Designing a minibinder for Toxocara canis acyl-CoA-binding-like protein 3

How can a small protein cover greasy side chains without stranding the charged ones beside them? That is the problem posed by this site on acyl-CoA-binding-like protein 3 from Toxocara canis, where helices and loops mix aromatic, aliphatic and polar groups. The structures and binding effects described here are all computed, and none is measured.

Target sequence: MGRSAATSIWRCSDAASSGSRQMEKLPAASMERTMTSMKSQLFKVFKARTRTAMSLDERFQSAVEIVQKLPKEGPVATSNDEKLTFYSLYKQATIGKINIPQPAFYRITERFKWDAWNSLGDMPSDEAKEKYVSTLLDMLEKVSQNMDVFEWLNTDNADPDLPARFTMIGFEK

Starting binder, 80 residues in three helices: MPRRLSRREARRRYRRYLRRIRRYLRRFFRNGGGDADAREAYRLAKRALKLLSDNGVSVDWEKDIDEAYEEAEAEYEASS

The two are predicted to dock like this:
């Protein structure tokens, strides 16, 4: 029964006013089951709080890593439109409102990127992070309708870091 | 909604757009940076990207466009 401090036993029956049998010790076996159940509940609450408290920044960074590590072509690849969307949301999330002048027309790819970023206007950084993550989740859901993404994740074609990142952004079977 | 092209047809039309974009970029450099040629190259790039999107075709269009620009610039510099 030696447990770390997180499994320390504390008494919920420290009722000093209870000189009655209500404060009487439970049988040893019953007390041990009660304490074990309490430890399990606290561990579950701690885990749930940890997952709930997982920051938007952590989910966003995991999403960025996923987008960077997806193959450039094939059934799991981002589309051209999605690439521009991820670019614009990344810039909005990390820099904010567009802060560079509009490129000339001959700077074709720069201007496409500029237009995508400018279209987000005054979108707050946290909203851009949320949209980055949700856009990726929507894309992966669409892909999953046509193939088994989790089977693909277990192949040599997928970066081995991807399964943990998928879990971090909330993409589960 | 228009019917989708086959991937082969969409790629063929994309390559046609890319050739036209290259032509206008070459004109842009040779004509001293005229705004009209730059605008037309940009407009064709918009149509090419829409064609790819409408037909579910993914190509590295940024690379293709950046190379087209670099090639046109290098050709001009070599000839001037």

Every substitution is made in the binder, and each mutant is compared with the parent, the best design so far.

Problem. Binder Tyr42 lies against target Phe105, Ile108, Arg111 and Phe112 and hydrogen-bonds to Asp115. Binder Ile21 grazes target Ile108, Glu62 meets Thr109 and forms a salt bridge with Lys113, and Ile65 touches Ile108 and Thr109. Would I21P+Y42E+E62T+I65F make predicted binding worse or better?

Solution. Far worse, and the mutant cannot be placed reliably on the target. Proline may disrupt the first helix, and glutamate puts a charge where a ring covered greasy surface, but the four effects cannot be separated.

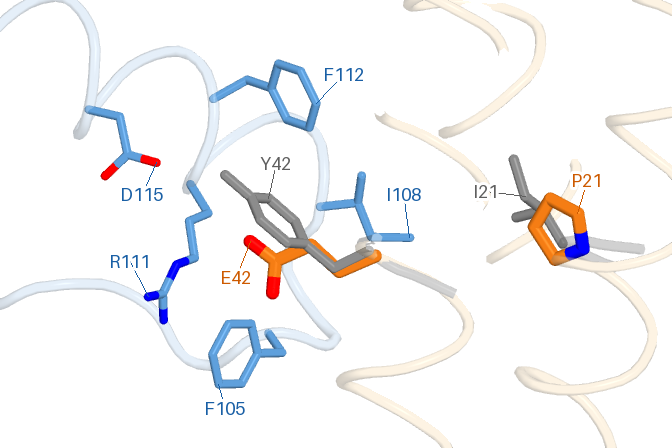
Y42E and I21P are laid onto the parent's pose near target Phe105, Ile108, Arg111, Phe112 and Asp115, with old side chains gray, new ones orange and target residues blue. These views use one predicted model apiece and draw its polar contacts as dashes; the description keeps to bonds found in a majority of the models.

Problem. Binder Ala45, in the second helix, sits against target Phe112. Does A45M represent a predicted improvement?

Solution. No, a large regression. Methionine reaches target Ile108 as well as Phe112, but the binder's third helix loses contacts with target Leu84 and Thr109, including the hydrogen bond from binder Asp66. The longer side chain probably wedges a close fit apart.

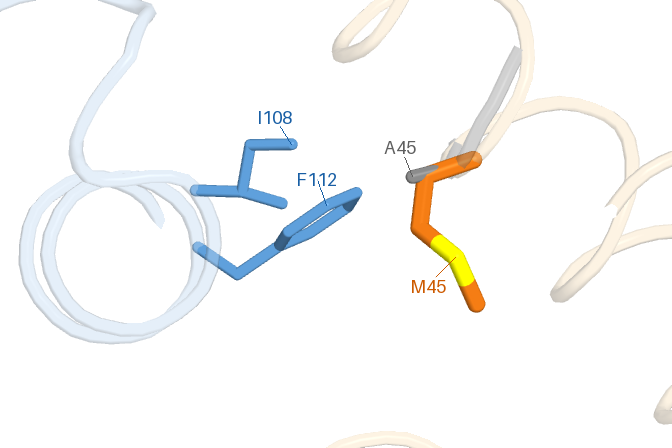
A45M is shown with target Ile108 and Phe112, the old binder laid onto the new pose.

Problem. Binder Phe28, in the first helix, rests on target Tyr106. If the parent acquires F28D, which way does predicted binding move?

Solution. Probably nowhere, so the parent stays. Aspartate only brushes target Tyr106, while binder Leu25 gains contact with that ring and may compensate.

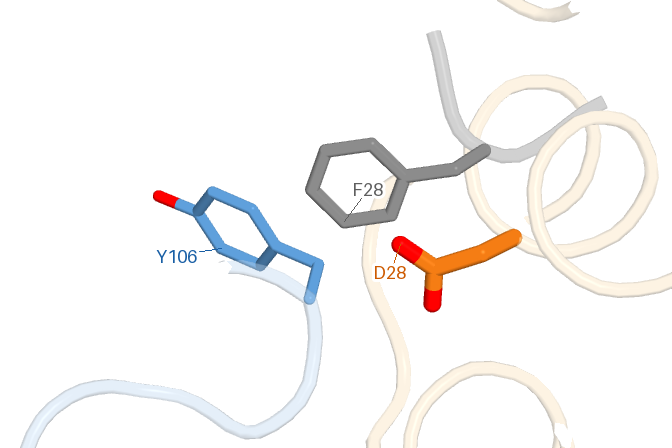
F28D is shown beside target Tyr106.

Problem. Binder Trp61, in the third helix, touches target Asn80, Leu84, Thr109 and Phe112. Would W61L make modelled binding worse or better?

Solution. Better, and this mutant becomes the parent. Leu61 gives up the ring's contacts and makes a backbone hydrogen bond to target Asn80, while binder Leu49 loses touch with Phe112. The lost contacts do not explain a gain, but the smaller side chain may let the backbone settle against the target.

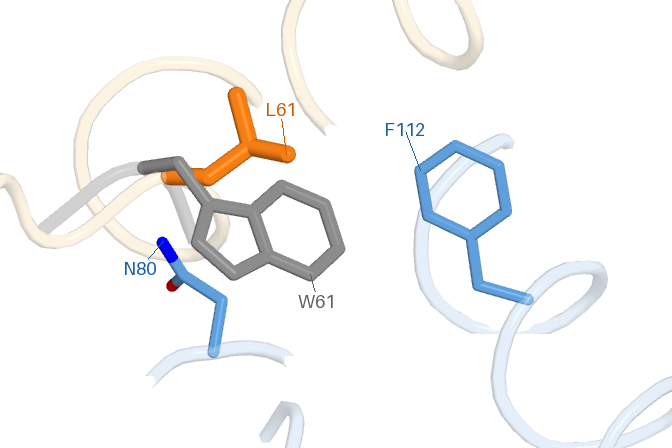
W61L is shown with target Asn80 and Phe112, the old binder laid onto the new pose.

Problem. Binder Asp35 grazes target Phe105, and Arg39 leans on it. Binder Leu61 has its backbone bond to target Asn80, and Asp66 hydrogen-bonds to Thr109. Is D35E+R39K+L61D+D66H a predicted improvement?

Solution. No, a large regression, with no trustworthy model of the complex. A charge near greasy surface at 61 or a disturbed hydrogen bond at 66 could be responsible, though neither is tested alone.

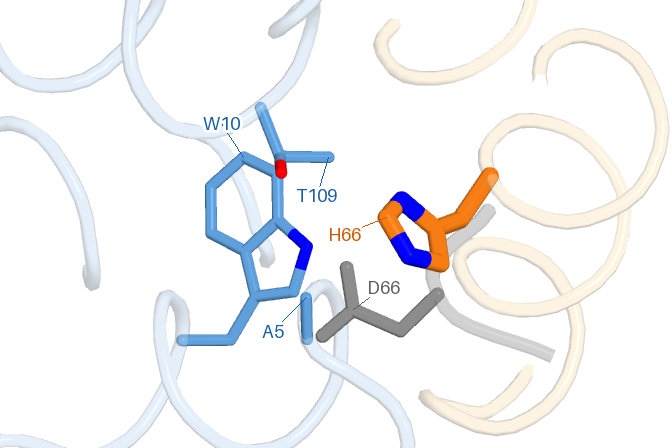
D66H is shown with target Ala5, Trp10 and Thr109.

Problem. Binder Arg39, in the second helix, lies along target Phe105. If the parent acquires R39K alone, where does predicted binding go?

Solution. It stays about flat. Lysine keeps the contact, presumably because its carbon chain covers the ring much as arginine's does. This makes R39K an unlikely sole cause of the previous regression.

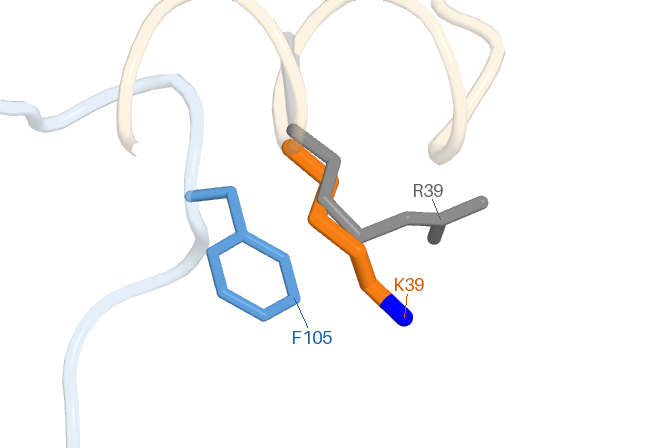
R39K is shown beside target Phe105.

Problem. Binder Lys46, in the second helix, touches target Phe112. Would K46R make computed binding worse or better?

Solution. Neither, and the parent is kept. Arginine also meets target Phe112, and the two long, positive side chains seem interchangeable here.

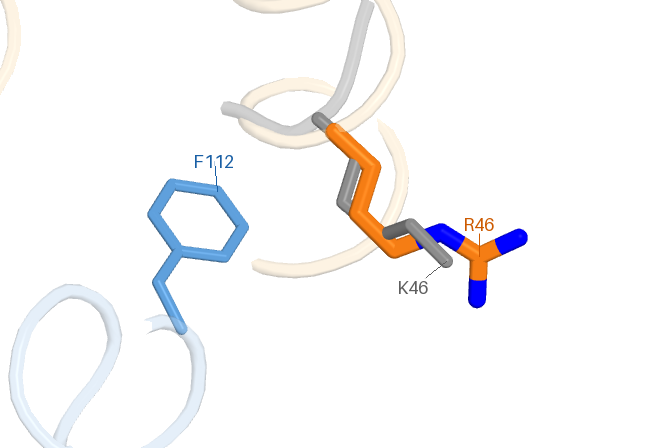
K46R is shown beside target Phe112.

Problem. Binder Ala36, at the start of the second helix, has no lasting contact with the target. Does A36P improve predicted binding?

Solution. No, it is about the same. Proline also stays clear of the target, and is probably tolerated because a helix's first turn does not need the backbone NH that proline lacks.

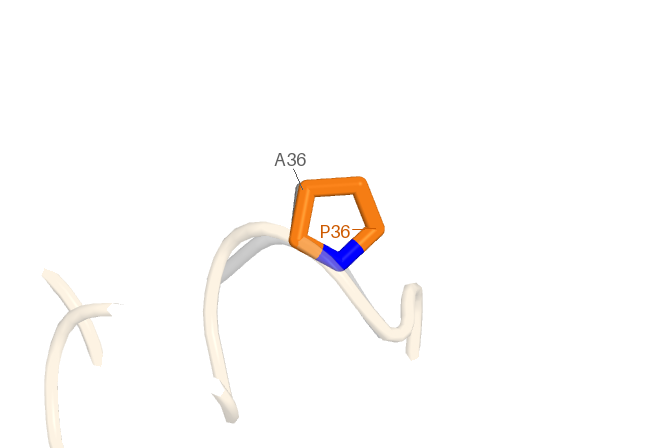
A36P is shown with no target residue close enough to draw.

Problem. Binder Ala38 sits against target Phe105 and Tyr106, Leu52 grazes Asn80, and Ile65 touches Ile108 and Thr109. Binder Glu62 now meets target Ile9, Trp10 and Thr109 and hydrogen-bonds to the Trp10 backbone. Which way does A38W+L52S+E62D+I65H move predicted binding?

Solution. Sharply downward, leaving no dependable binding pose. Tryptophan may crowd the target's rings, and histidine may suit target Ile108 poorly, but no single substitution can be blamed.

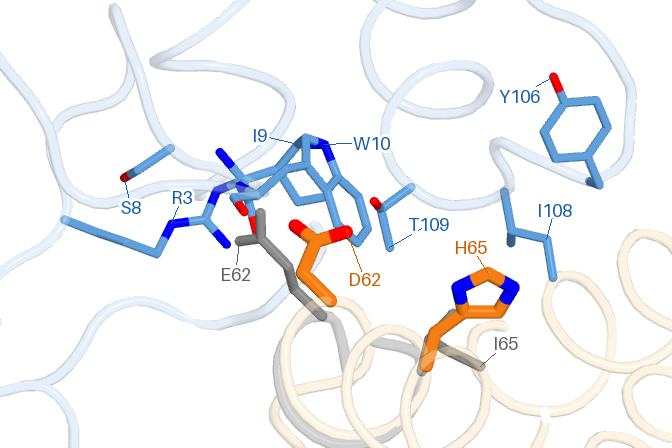
E62D and I65H are laid onto the parent's pose near target Ile9, Trp10, Ile108 and Thr109.

Problem. Binder Lys46 meets target Phe112 from the middle of its helix. Would K46P make predicted binding worse or better?

Solution. Worse. Proline still touches target Phe112, so the contacts do not account for the drop. Unlike lysine or arginine, it breaks the helix's backbone hydrogen bonding, which likely distorts this central stretch.

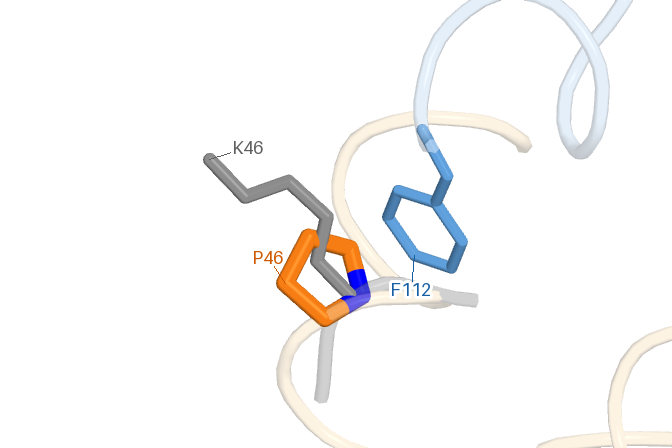
K46P is shown beside target Phe112.

Problem. Binder Phe28 rests on target Tyr106, Ala38 meets Phe105 and Tyr106, and Glu62 touches Ile9, Trp10 and Thr109. Binder Asp-free position 70 holds a glutamate with no persistent target contact. Is F28H+A38G+E62F+E70D a predicted improvement?

Solution. Yes, an improvement, and all four substitutions enter the new parent. Phe62 lies against target Asn80, Leu84, Thr109 and Phe112, the patch that binder Trp61 once covered. His28 keeps target Tyr106, Gly38 only skims Phe105 and Tyr106, and Asp70 reaches Arg3. Binder Leu25, Asp35 and Leu49 gain contacts, while Ile65 leaves target Thr109. Refilling the greasy patch is a plausible reason, but the credit belongs to the set.

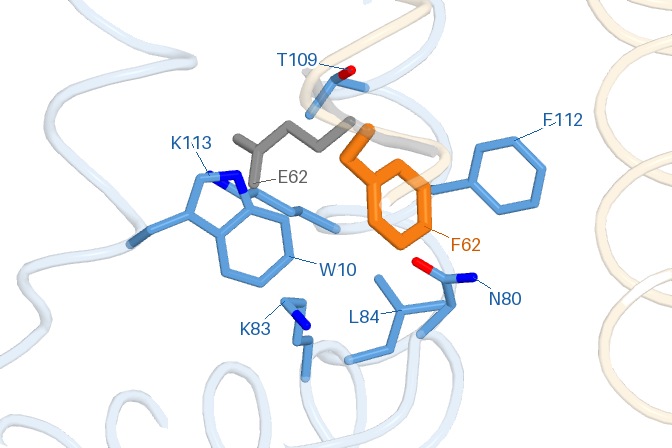
E62F is shown with target Trp10, Asn80, Leu84, Thr109 and Phe112.

Problem. Binder His28 touches target Tyr106, Gly38 skims Phe105 and Tyr106, Ala41 grazes Ile108, and Phe62 covers Asn80, Leu84, Thr109 and Phe112. If the parent acquires H28E+G38W+A41L+F62H, which way does predicted binding move?

Solution. Far downward. Glu28 loses the target, although Trp38 and Leu41 press more fully on their target neighbors and His62 keeps its patch and adds Trp10. Binder Glu73 gains a salt bridge to target Arg3, but Leu25, Asp35 and Asp66 lose contacts. Crowding at 38 and 41, or a more polar ring at 62, may be the cause.

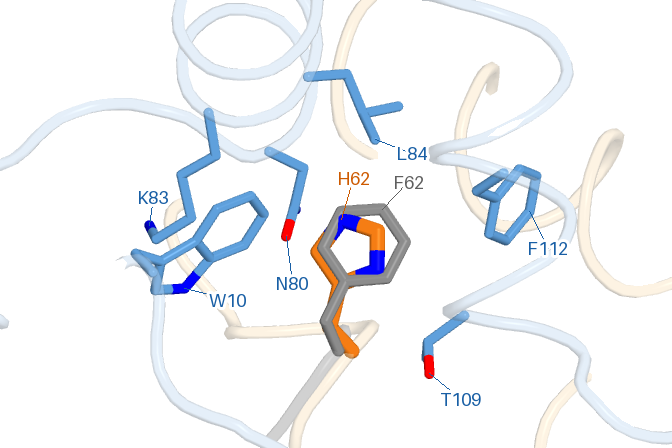
F62H is shown with target Trp10, Asn80, Leu84, Thr109 and Phe112.

Problem. Binder Ile21, in the first helix, just reaches target Ile108. Would I21M make modelled binding worse or better?

Solution. Neither, so it is not kept. Methionine meets target Ile108 more fully and binder Phe29 gains Tyr106, but binder Phe62 and Asp66 lose close contact with Thr109. The gains and losses may cancel.

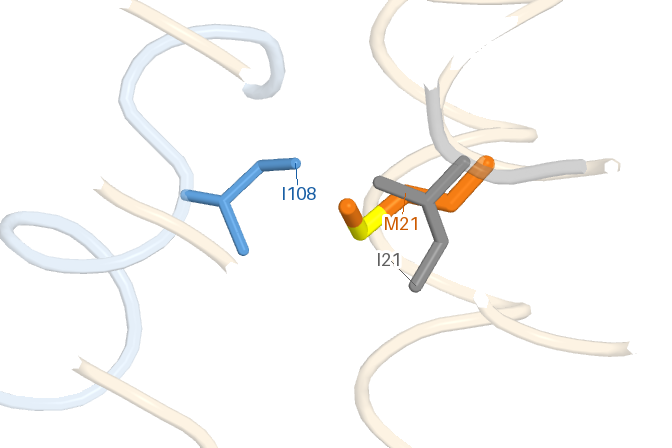
I21M is shown beside target Ile108.

Problem. Binder Arg39 still leans on target Phe105. Does R39W represent a predicted improvement?

Solution. No, it is about level with the parent. Tryptophan holds the contact, while binder Asp35 loses its own with target Phe105. Since arginine, lysine and tryptophan all serve, a positive charge seems unnecessary here.

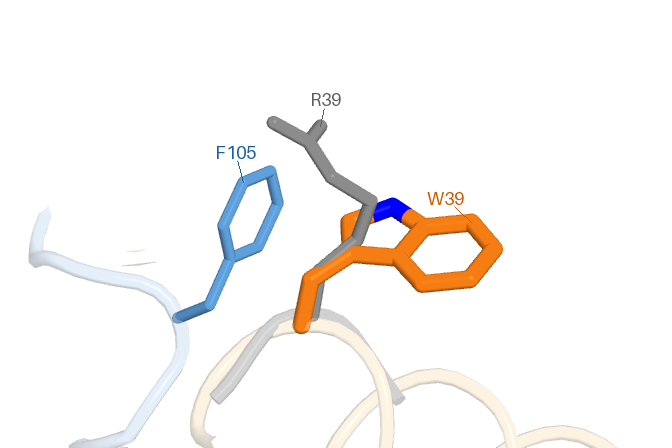
R39W is shown beside target Phe105.

Problem. Binder Tyr69, in the third helix, touches target Tyr106 and Arg107 and hydrogen-bonds to the latter. If the parent acquires Y69I, where does predicted binding go?

Solution. Probably nowhere, and the parent stands. Isoleucine keeps only target Tyr106, which binder Phe29 now also reaches. Binder Leu25 leaves target Ile108, and binder Asp66 loses close contact with Thr109 and nears the like-charged Glu110. The contacts do not explain why so little changes, though the bond to target Arg107 appears dispensable.

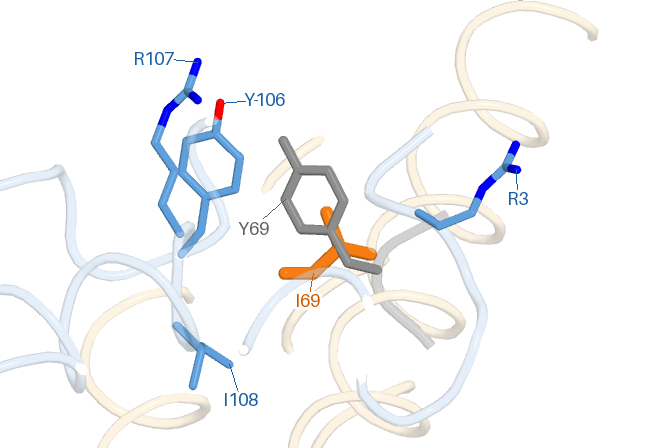
Y69I is shown with target Arg3, Tyr106, Arg107 and Ile108.

The best design overall carries F28H+A38G+W61L+E62F+E70D. It is predicted to bind far better than the starting binder, with a confidently modelled interface.

Final binder sequence: MPRRLSRREARRRYRRYLRRIRRYLRRHFRNGGGDADGREAYRLAKRALKLLSDNGVSVDLFKDIDEAYDEAEAEYEASS

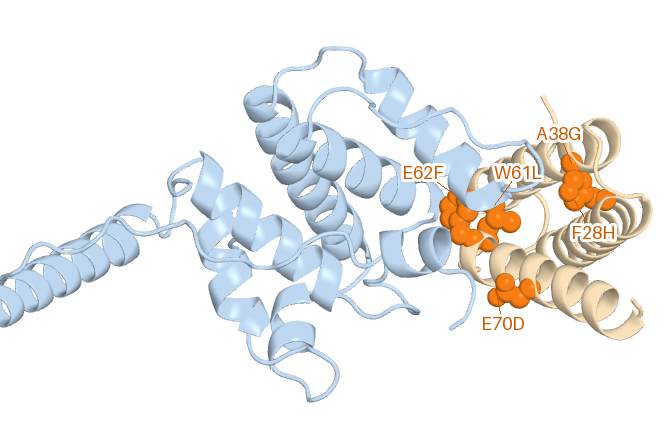
The final complex is shown with the target pale blue, the binder pale orange and the side chains that differ from the start as orange spheres.

What does this target want from a binder? The predictions favor a close, greasy fit around target Phe105, Tyr106, Ile108 and Phe112. Binder Tyr42 spans much of this surface and hydrogen-bonds to target Asp115, flanked by a small Ala45 and by aliphatic Leu25, Leu49 and Ile65. Leucine is favored over tryptophan at binder position 61, with its backbone bonded to target Asn80, and the best design has Phe62 covering target Leu84 and Phe112. Hydrogen bonds from binder Ser53 to target Asp81 and from binder Asp66 to target Thr109 complete the fit, though neither is tested alone.

Binder positions 21, 28, 39 and 69 tolerate the single substitutions tried, and position 46 takes lysine or arginine. The predictions disfavor methionine's bulk at 45 and proline in mid-helix at 46. Tryptophan at 38, acidic residues at 42 or 61 and histidine at 62 or 65 also call for caution, although they appear only in combined mutants.